Scientist: How can a small helical binder grip a surface that mixes oily side chains, exposed glycine backbone and positive charges? That is the problem posed by this CoA-binding protein from an Acidimicrobiia bacterium.

The target's sequence is MRDLLKDKQTSVAVVGATDSPGKYGGIIYRFLKKKGYVVWAVNPNTETVDGDPAQPHLEDLPSQPDIIDFVVPADVGKVVAEEVIELGWDNVWLQPGAESPDLIDVLRETGISTIHDDCIMVQVNQIPG

The 63-residue starting binder is KEKFSEEEILRFFELIPQFYKLNQKLSDEEYEKEYREYFKEKGFEEDPIEFEDEMLKQLDEEN

Predicted structure:
Amino acid sequence: MRDLLKDKQTSVAVVGATDSPGKYGGIIYRFLKKKGYVVWAVNPNTETVDGDPAQPHLEDLPSQPDIIDFVVPADVGKVVAEEVIELGWDNVWLQPGAESPDLIDVLRETGISTIHDDCIMVQVNQIPG
Amino acid sequence: KEKFSEEEILRFFELIPQFYKLNQKLSDEEYEKEYREYFKEKGFEEDPIEFEDEMLKQLDEEN
């Protein structure tokens, strides 16, 4: 999954993206966008993020994202993970603070590739260019 | 005059998830105050909200 970040055509769905100042999901969204990735905002509580449309659910996205980045509390993440499983999608990245043992176990037992406790911005910042 | 260094940007990226882990139950009104206080306690000299805006502008100018 981390190797996908070497391709600027990689799509990242940011679950929990928002415009509210200082929010982790907001900075992830804007940072990845500035770095040239294809970014999609998933948040049922806002209509736009950084001037882009936000979708309420993963199923509303244009296509399967290459990476599904979770930056919501783990109890919310469990509900979103049920949608990932139902869609048959893969590659979930749980940001630090978005994971729990139960959520990690459910995703991995389903066969979903899962990263946790690793900041996607730190990983992107280590990539030349 | 004031490009942020790679070390400052990395420190910013390290502090955000640490704050997020500890503060998931805050109201929007409490969030900004607690966020600024956290960064100040950790010795981050810049206002983290202003830092974010300036760091993103710096990325635009570099590319």

Colleague: All structures and binding effects here come from computer prediction, not laboratory measurement. The binder's first helix lies against target Tyr24, Ile27 and Pro96, its second by the loop around target Gly22, and its third along target Arg30 and Lys34. Each round edits the binder's running best.

Scientist: Do Pro17 to Glu and Tyr31 to Asn disrupt association?

Colleague: Yes, in the prediction. Glu17 loses proline's contact with target Tyr24. Tyr31 covers target Gly22 and Lys23 and hydrogen-bonds to the Gly22 backbone, whereas the smaller Asn hardly reaches them. Either loss could be responsible.

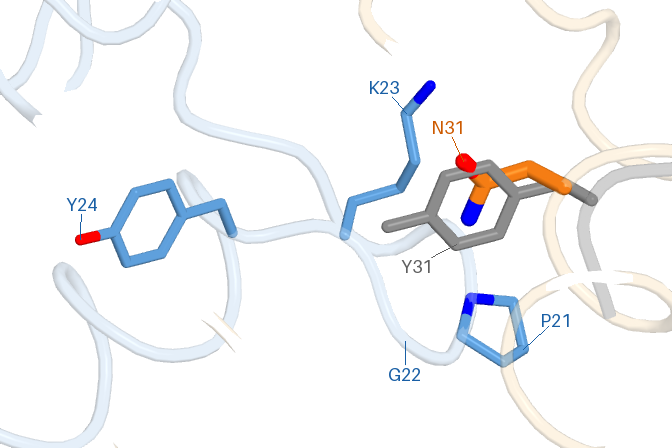
Tyr31 to Asn beside target Pro21 to Tyr24, with the old side chain gray, the new orange and the target blue. Dashes in these pictures mark polar contacts in a single prediction; the discussion ignores those that don't recur across predictions.

Scientist: What happens to affinity with Lys21 to Ala and Ile49 to Tyr?

Colleague: Predicted affinity holds about steady, so the starting design stays. Ala21 gives up packing on target Pro96 and a salt bridge to target Asp117, while Tyr49 extends from target Pro21 to Gly22. The effects may cancel, or both be small.

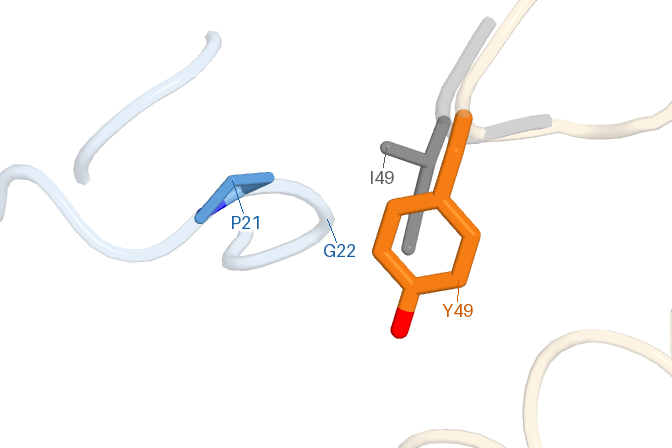
Ile49 to Tyr beside target Pro21 and Gly22.

Scientist: What's the effect of Tyr20 to Leu with Tyr31 to Glu?

Colleague: Negative, and strongly so in the model, which cannot place the binder reliably. Tyr20 normally rests against target Tyr24, Val71 and Gly97 and hydrogen-bonds to the Val72 backbone. Removing two interface rings together probably costs too much surface.

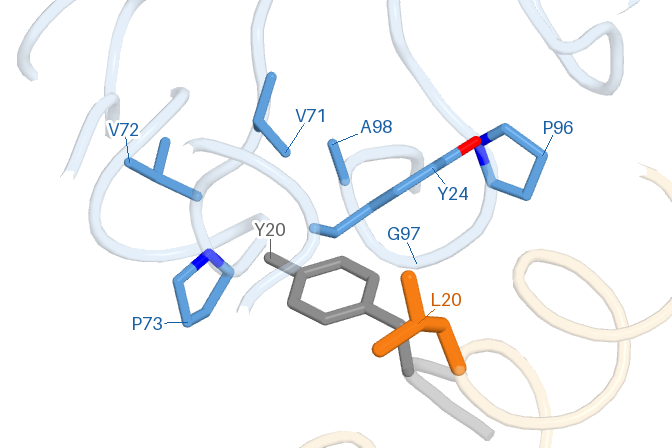
Tyr20 to Leu among target Tyr24, Val71 to Pro73 and Pro96 to Ala98.

Scientist: Do Lys21 to Arg and Glu52 to Gln make a weaker or stronger partner?

Colleague: Weaker, the prediction suggests. Arg21 adds a salt bridge to target Glu99, but neutral Gln52, though still touching target Ile27, loses the one to Arg30. That lost pairing may matter more.

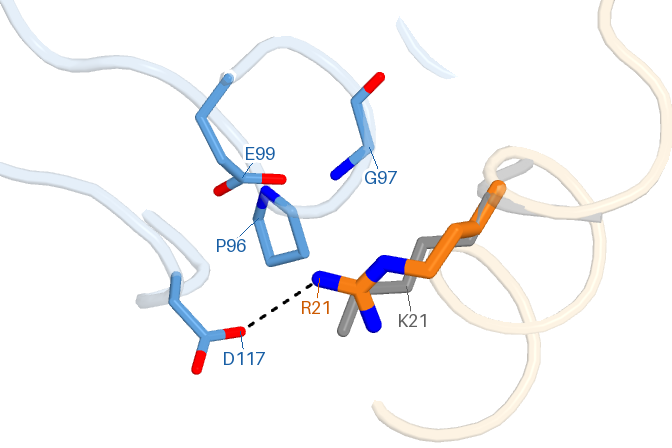
Lys21 to Arg with target Pro96, Gly97, Glu99 and Asp117.

Scientist: Is association disrupted by Glu32 to Gln and Leu56 to Val?

Colleague: Yes, it is predicted to suffer. Position 32 only grazes target Pro21 either way. Leu56 lies against target Arg30 and Lys34, whose long stems offer hydrocarbon surface. Shorter Val reaches only Lys34, the likelier cause.

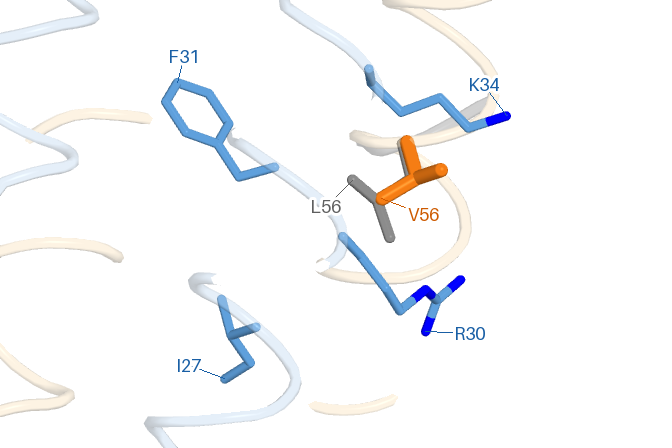
Leu56 to Val near target Ile27, Arg30, Phe31 and Lys34.

Scientist: How does affinity respond to Phe12 to Tyr and Tyr31 to Val?

Colleague: Computed affinity falls. The more polar Tyr12 loses most of its contact with oily target Ile27. Val31 still meets target Gly22 and Lys23, but has no hydroxyl for hydrogen bonding.

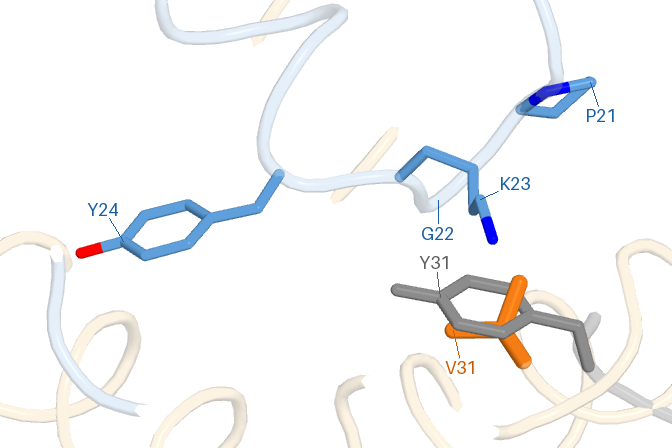
Tyr31 to Val beside target Pro21 to Tyr24.

Scientist: And the effect of Leu10 to Asp with Asp60 to Glu?

Colleague: Negative, as modelled. Asp10 gains a hydrogen bond to target Asn125, which leucine merely brushes. Glu60 keeps the salt bridge to target Lys34, but binder positions 59 and 60 both stop packing against that lysine, perhaps outweighing the gain.

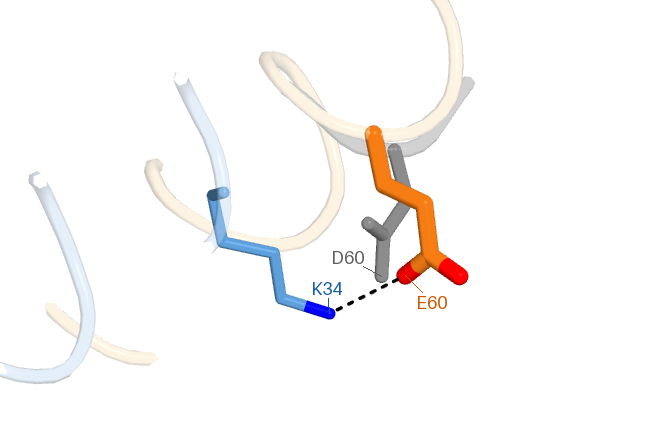
Asp60 to Glu beside target Lys34.

Scientist: Weaker or stronger with Tyr35 to Arg and Asp60 to Gln?

Colleague: Much weaker, by prediction. Arg35 largely loses tyrosine's contact with target Gly22, and Gln60 trades the salt bridge with target Lys34 for a backbone hydrogen bond. Both make the binder more positive, which plausibly suits this lysine-rich surface poorly.

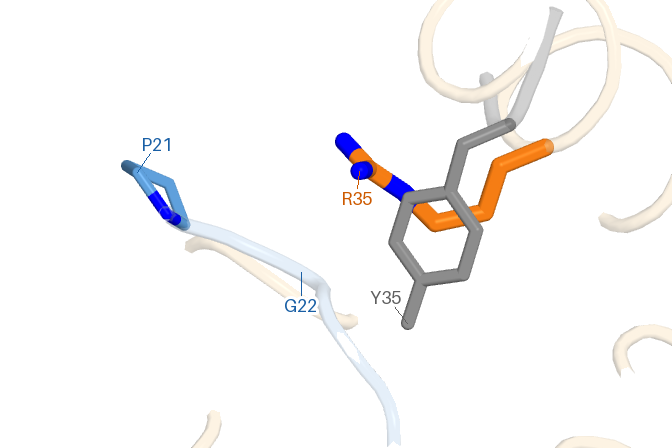
Tyr35 to Arg near target Pro21 and Gly22.

Scientist: Do Leu59 to Ile and Asp60 to Glu disrupt association?

Colleague: No, predicted association improves, and this becomes the running best. Ile59 keeps target Phe31 and Lys34 and adds Lys35, while Glu60 both packs and pairs with Lys34. Glu60 also appears in an earlier losing pair, so its value may depend on context.

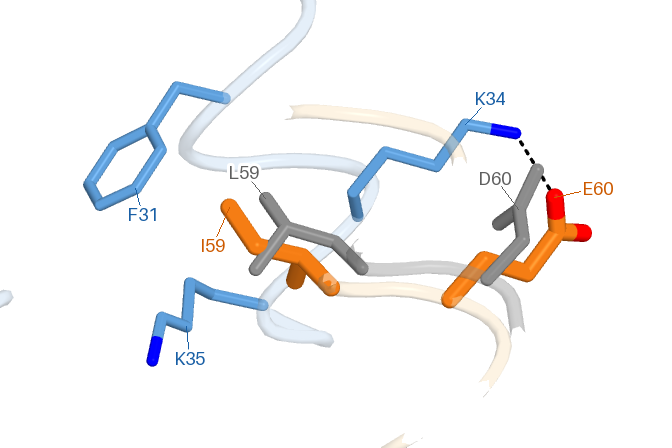
Leu59 to Ile and Asp60 to Glu against target Phe31, Lys34 and Lys35.

Scientist: What happens to affinity with Glu32 to Trp and Asn63 to Trp?

Colleague: It drops sharply in the model. Trp32 gains contact with target Ser20 and Pro21. At the binder's tip, Trp63 leans on target Lys35 but loses asparagine's hydrogen bond to the Lys34 backbone. The contacts don't explain so large a fall.

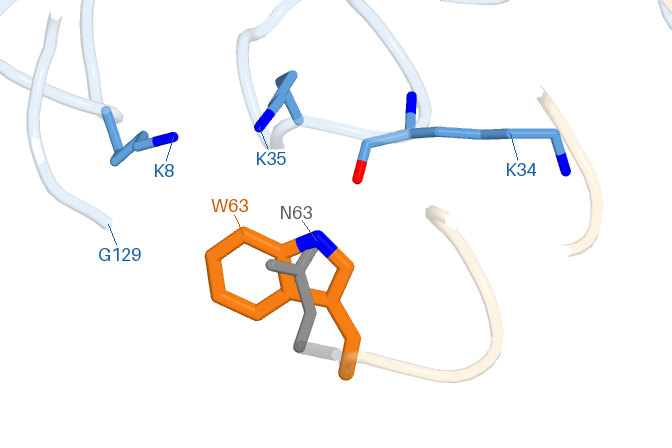
Asn63 to Trp near target Lys8, Lys34, Lys35 and Gly129.

Scientist: Glu52 to Asp with Glu60 to Asp?

Colleague: Negative, with a large predicted loss. Neither aspartate holds a steady contact, so the salt bridges to target Arg30 and Lys34 vanish. Since Asp60 reaches Lys34 in the starting design, shortening position 52 is the stronger suspect.

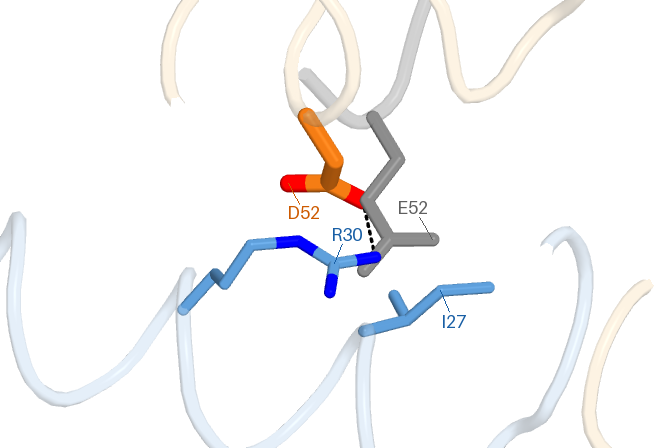
Glu52 to Asp near target Ile27 and Arg30, with the old binder overlaid on the new pose.

Scientist: Is the variant with Tyr20 to Met and Glu32 to Tyr weaker or stronger?

Colleague: Weaker, it appears from the model. Flexible Met20 retains only target Tyr24, losing Val71, Val72 and Gly97. Tyr32's new hydrogen bond to the backbone of target Pro21 apparently cannot compensate.

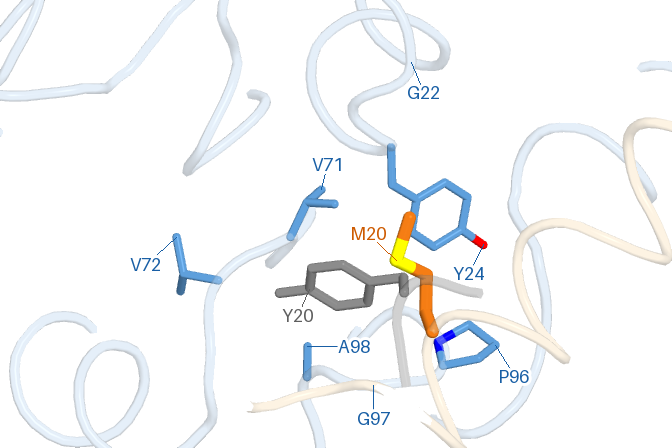
Tyr20 to Met among target Gly22, Tyr24, Val71, Val72 and Pro96 to Ala98.

Scientist: Do Tyr20 to Trp and Tyr35 to His disrupt association?

Colleague: No, they promote it in the prediction, and both join the running best. Trp20 forgoes the hydrogen bond to target Val72 but spreads across Tyr24, Val71, Val72, Pro96, Gly97 and Ala98. His35 still meets target Gly22. The broader ring probably drives the gain, which comes despite binder Lys21 losing its salt bridge and Tyr31 its hydrogen bond.

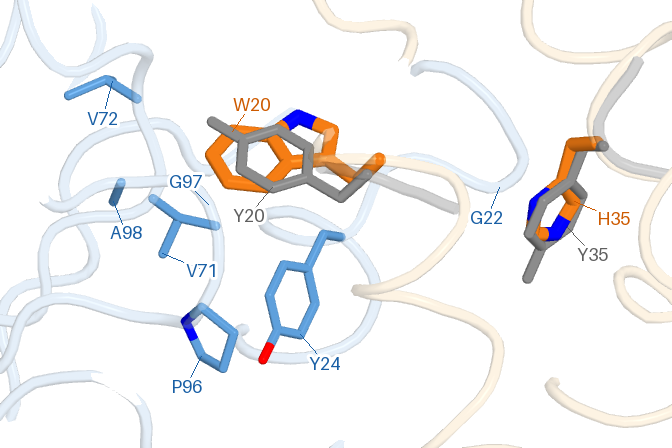
Tyr20 to Trp and Tyr35 to His with target Gly22, Tyr24, Val71, Val72 and Pro96 to Ala98.

Scientist: What do Ile16 to Met and Leu26 to Ala do to affinity?

Colleague: Predicted affinity falls. Met16 touches the same target Tyr24 and Ile27, and loop position 26 remains peripheral. Binder Trp20 loses target Pro96, so the longer methionine may unsettle nearby packing.

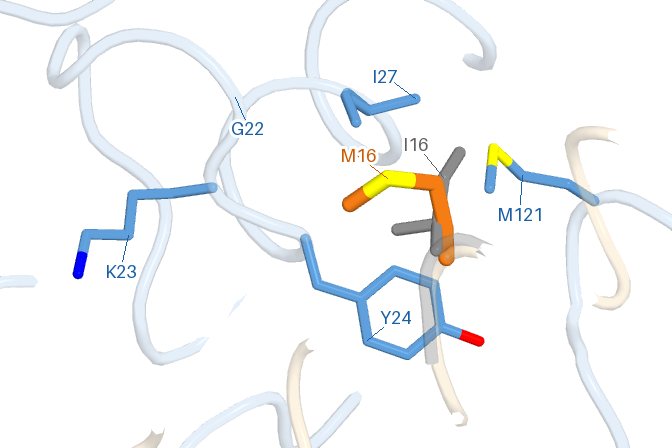
Ile16 to Met near target Gly22, Lys23, Tyr24, Ile27 and Met121.

Scientist: What's the effect of Glu6 to Asn with Leu56 to Lys?

Colleague: Strongly negative in the prediction, with no dependable binding arrangement. Glu6 had a hydrogen bond to target Asn125, and Leu56 lay against target Arg30, Phe31 and Lys34. A lysine between those positive charges would probably be repelled.

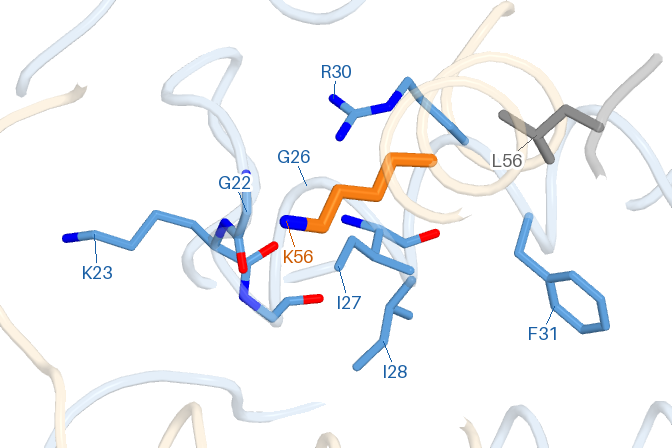
Leu56 to Lys near target Ile27, Arg30 and Phe31, with the variant overlaid on the earlier design's pose.

Scientist: Do Ile16 to Val and His35 to Leu give a weaker or stronger partner?

Colleague: Stronger, as computed, and both enter the running best. Val16 keeps target Tyr24 and Ile27, and Leu35 keeps target Gly22. Compact, nonpolar side chains may fit more comfortably, but the contacts themselves don't explain the gain.

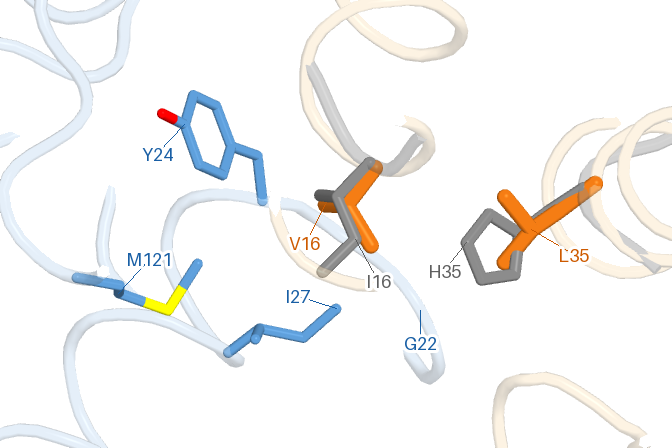
Ile16 to Val and His35 to Leu with target Gly22, Tyr24, Ile27 and Met121.

Scientist: Do Tyr31 to Leu and Leu56 to Met disrupt association?

Colleague: Yes, the model expects so. Leu31 adds target Gly22 to its Lys23 contact, and Met56 adds target Ile27 and Phe31. Touching more residues doesn't help here; losing the ring or adding flexibility may be the cost.

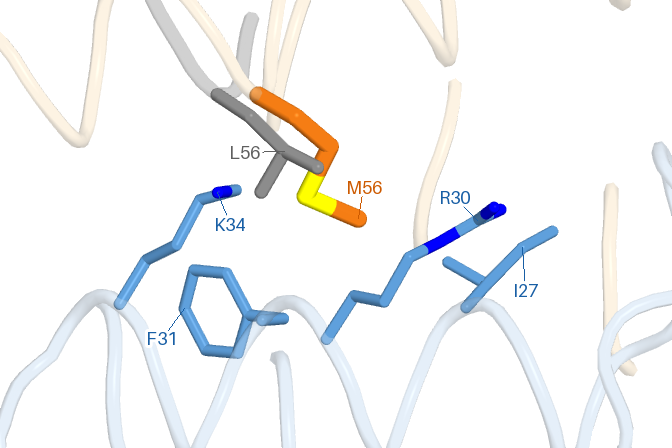
Leu56 to Met against target Ile27, Arg30, Phe31 and Lys34.

Scientist: Which design is best overall?

Colleague: The one carrying Val16, Trp20, Leu35, Ile59 and Glu60, predicted to bind far better than the start, with a confidently modelled interface.

Its sequence is KEKFSEEEILRFFELVPQFWKLNQKLSDEEYEKELREYFKEKGFEEDPIEFEDEMLKQIEEEN

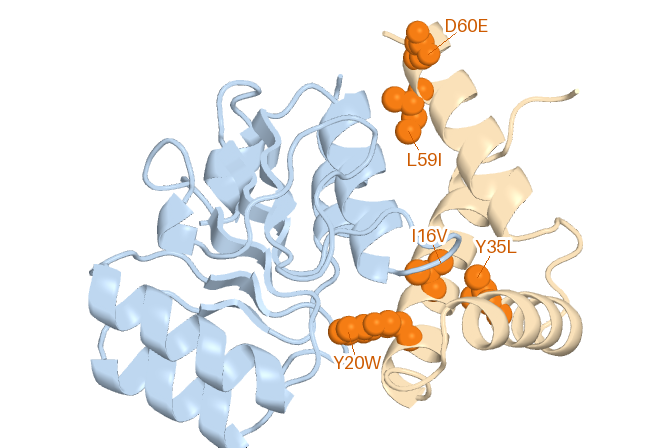
The final complex, with the target pale blue, the binder pale orange and side chains changed from the start as orange spheres.

Scientist: So what does this target want from a binder?

Colleague: The edits come in pairs, so individual preferences are inferences. The predictions favor a broad aromatic at binder position 20, best Trp, against target Tyr24, Val71 and Pro96. Alongside it, binder Phe12, Phe13, Val16 and Pro17 cover the oily patch of target Tyr24, Ile27, Phe31 and Met121. Binder Tyr31 and an uncharged residue such as Leu35 suit the loop at target Gly22 and Lys23.

On the third helix, they favor Leu56 and Ile59 against the target's basic side-chain stems, flanked by Glu52 and Glu60 pairing with target Arg30 and Lys34. They argue against losing the ring at binder position 20 or 31, shortening or neutralizing Glu52, placing positive charge at 35 or 56, and adding tryptophans at the rim just to gain contact.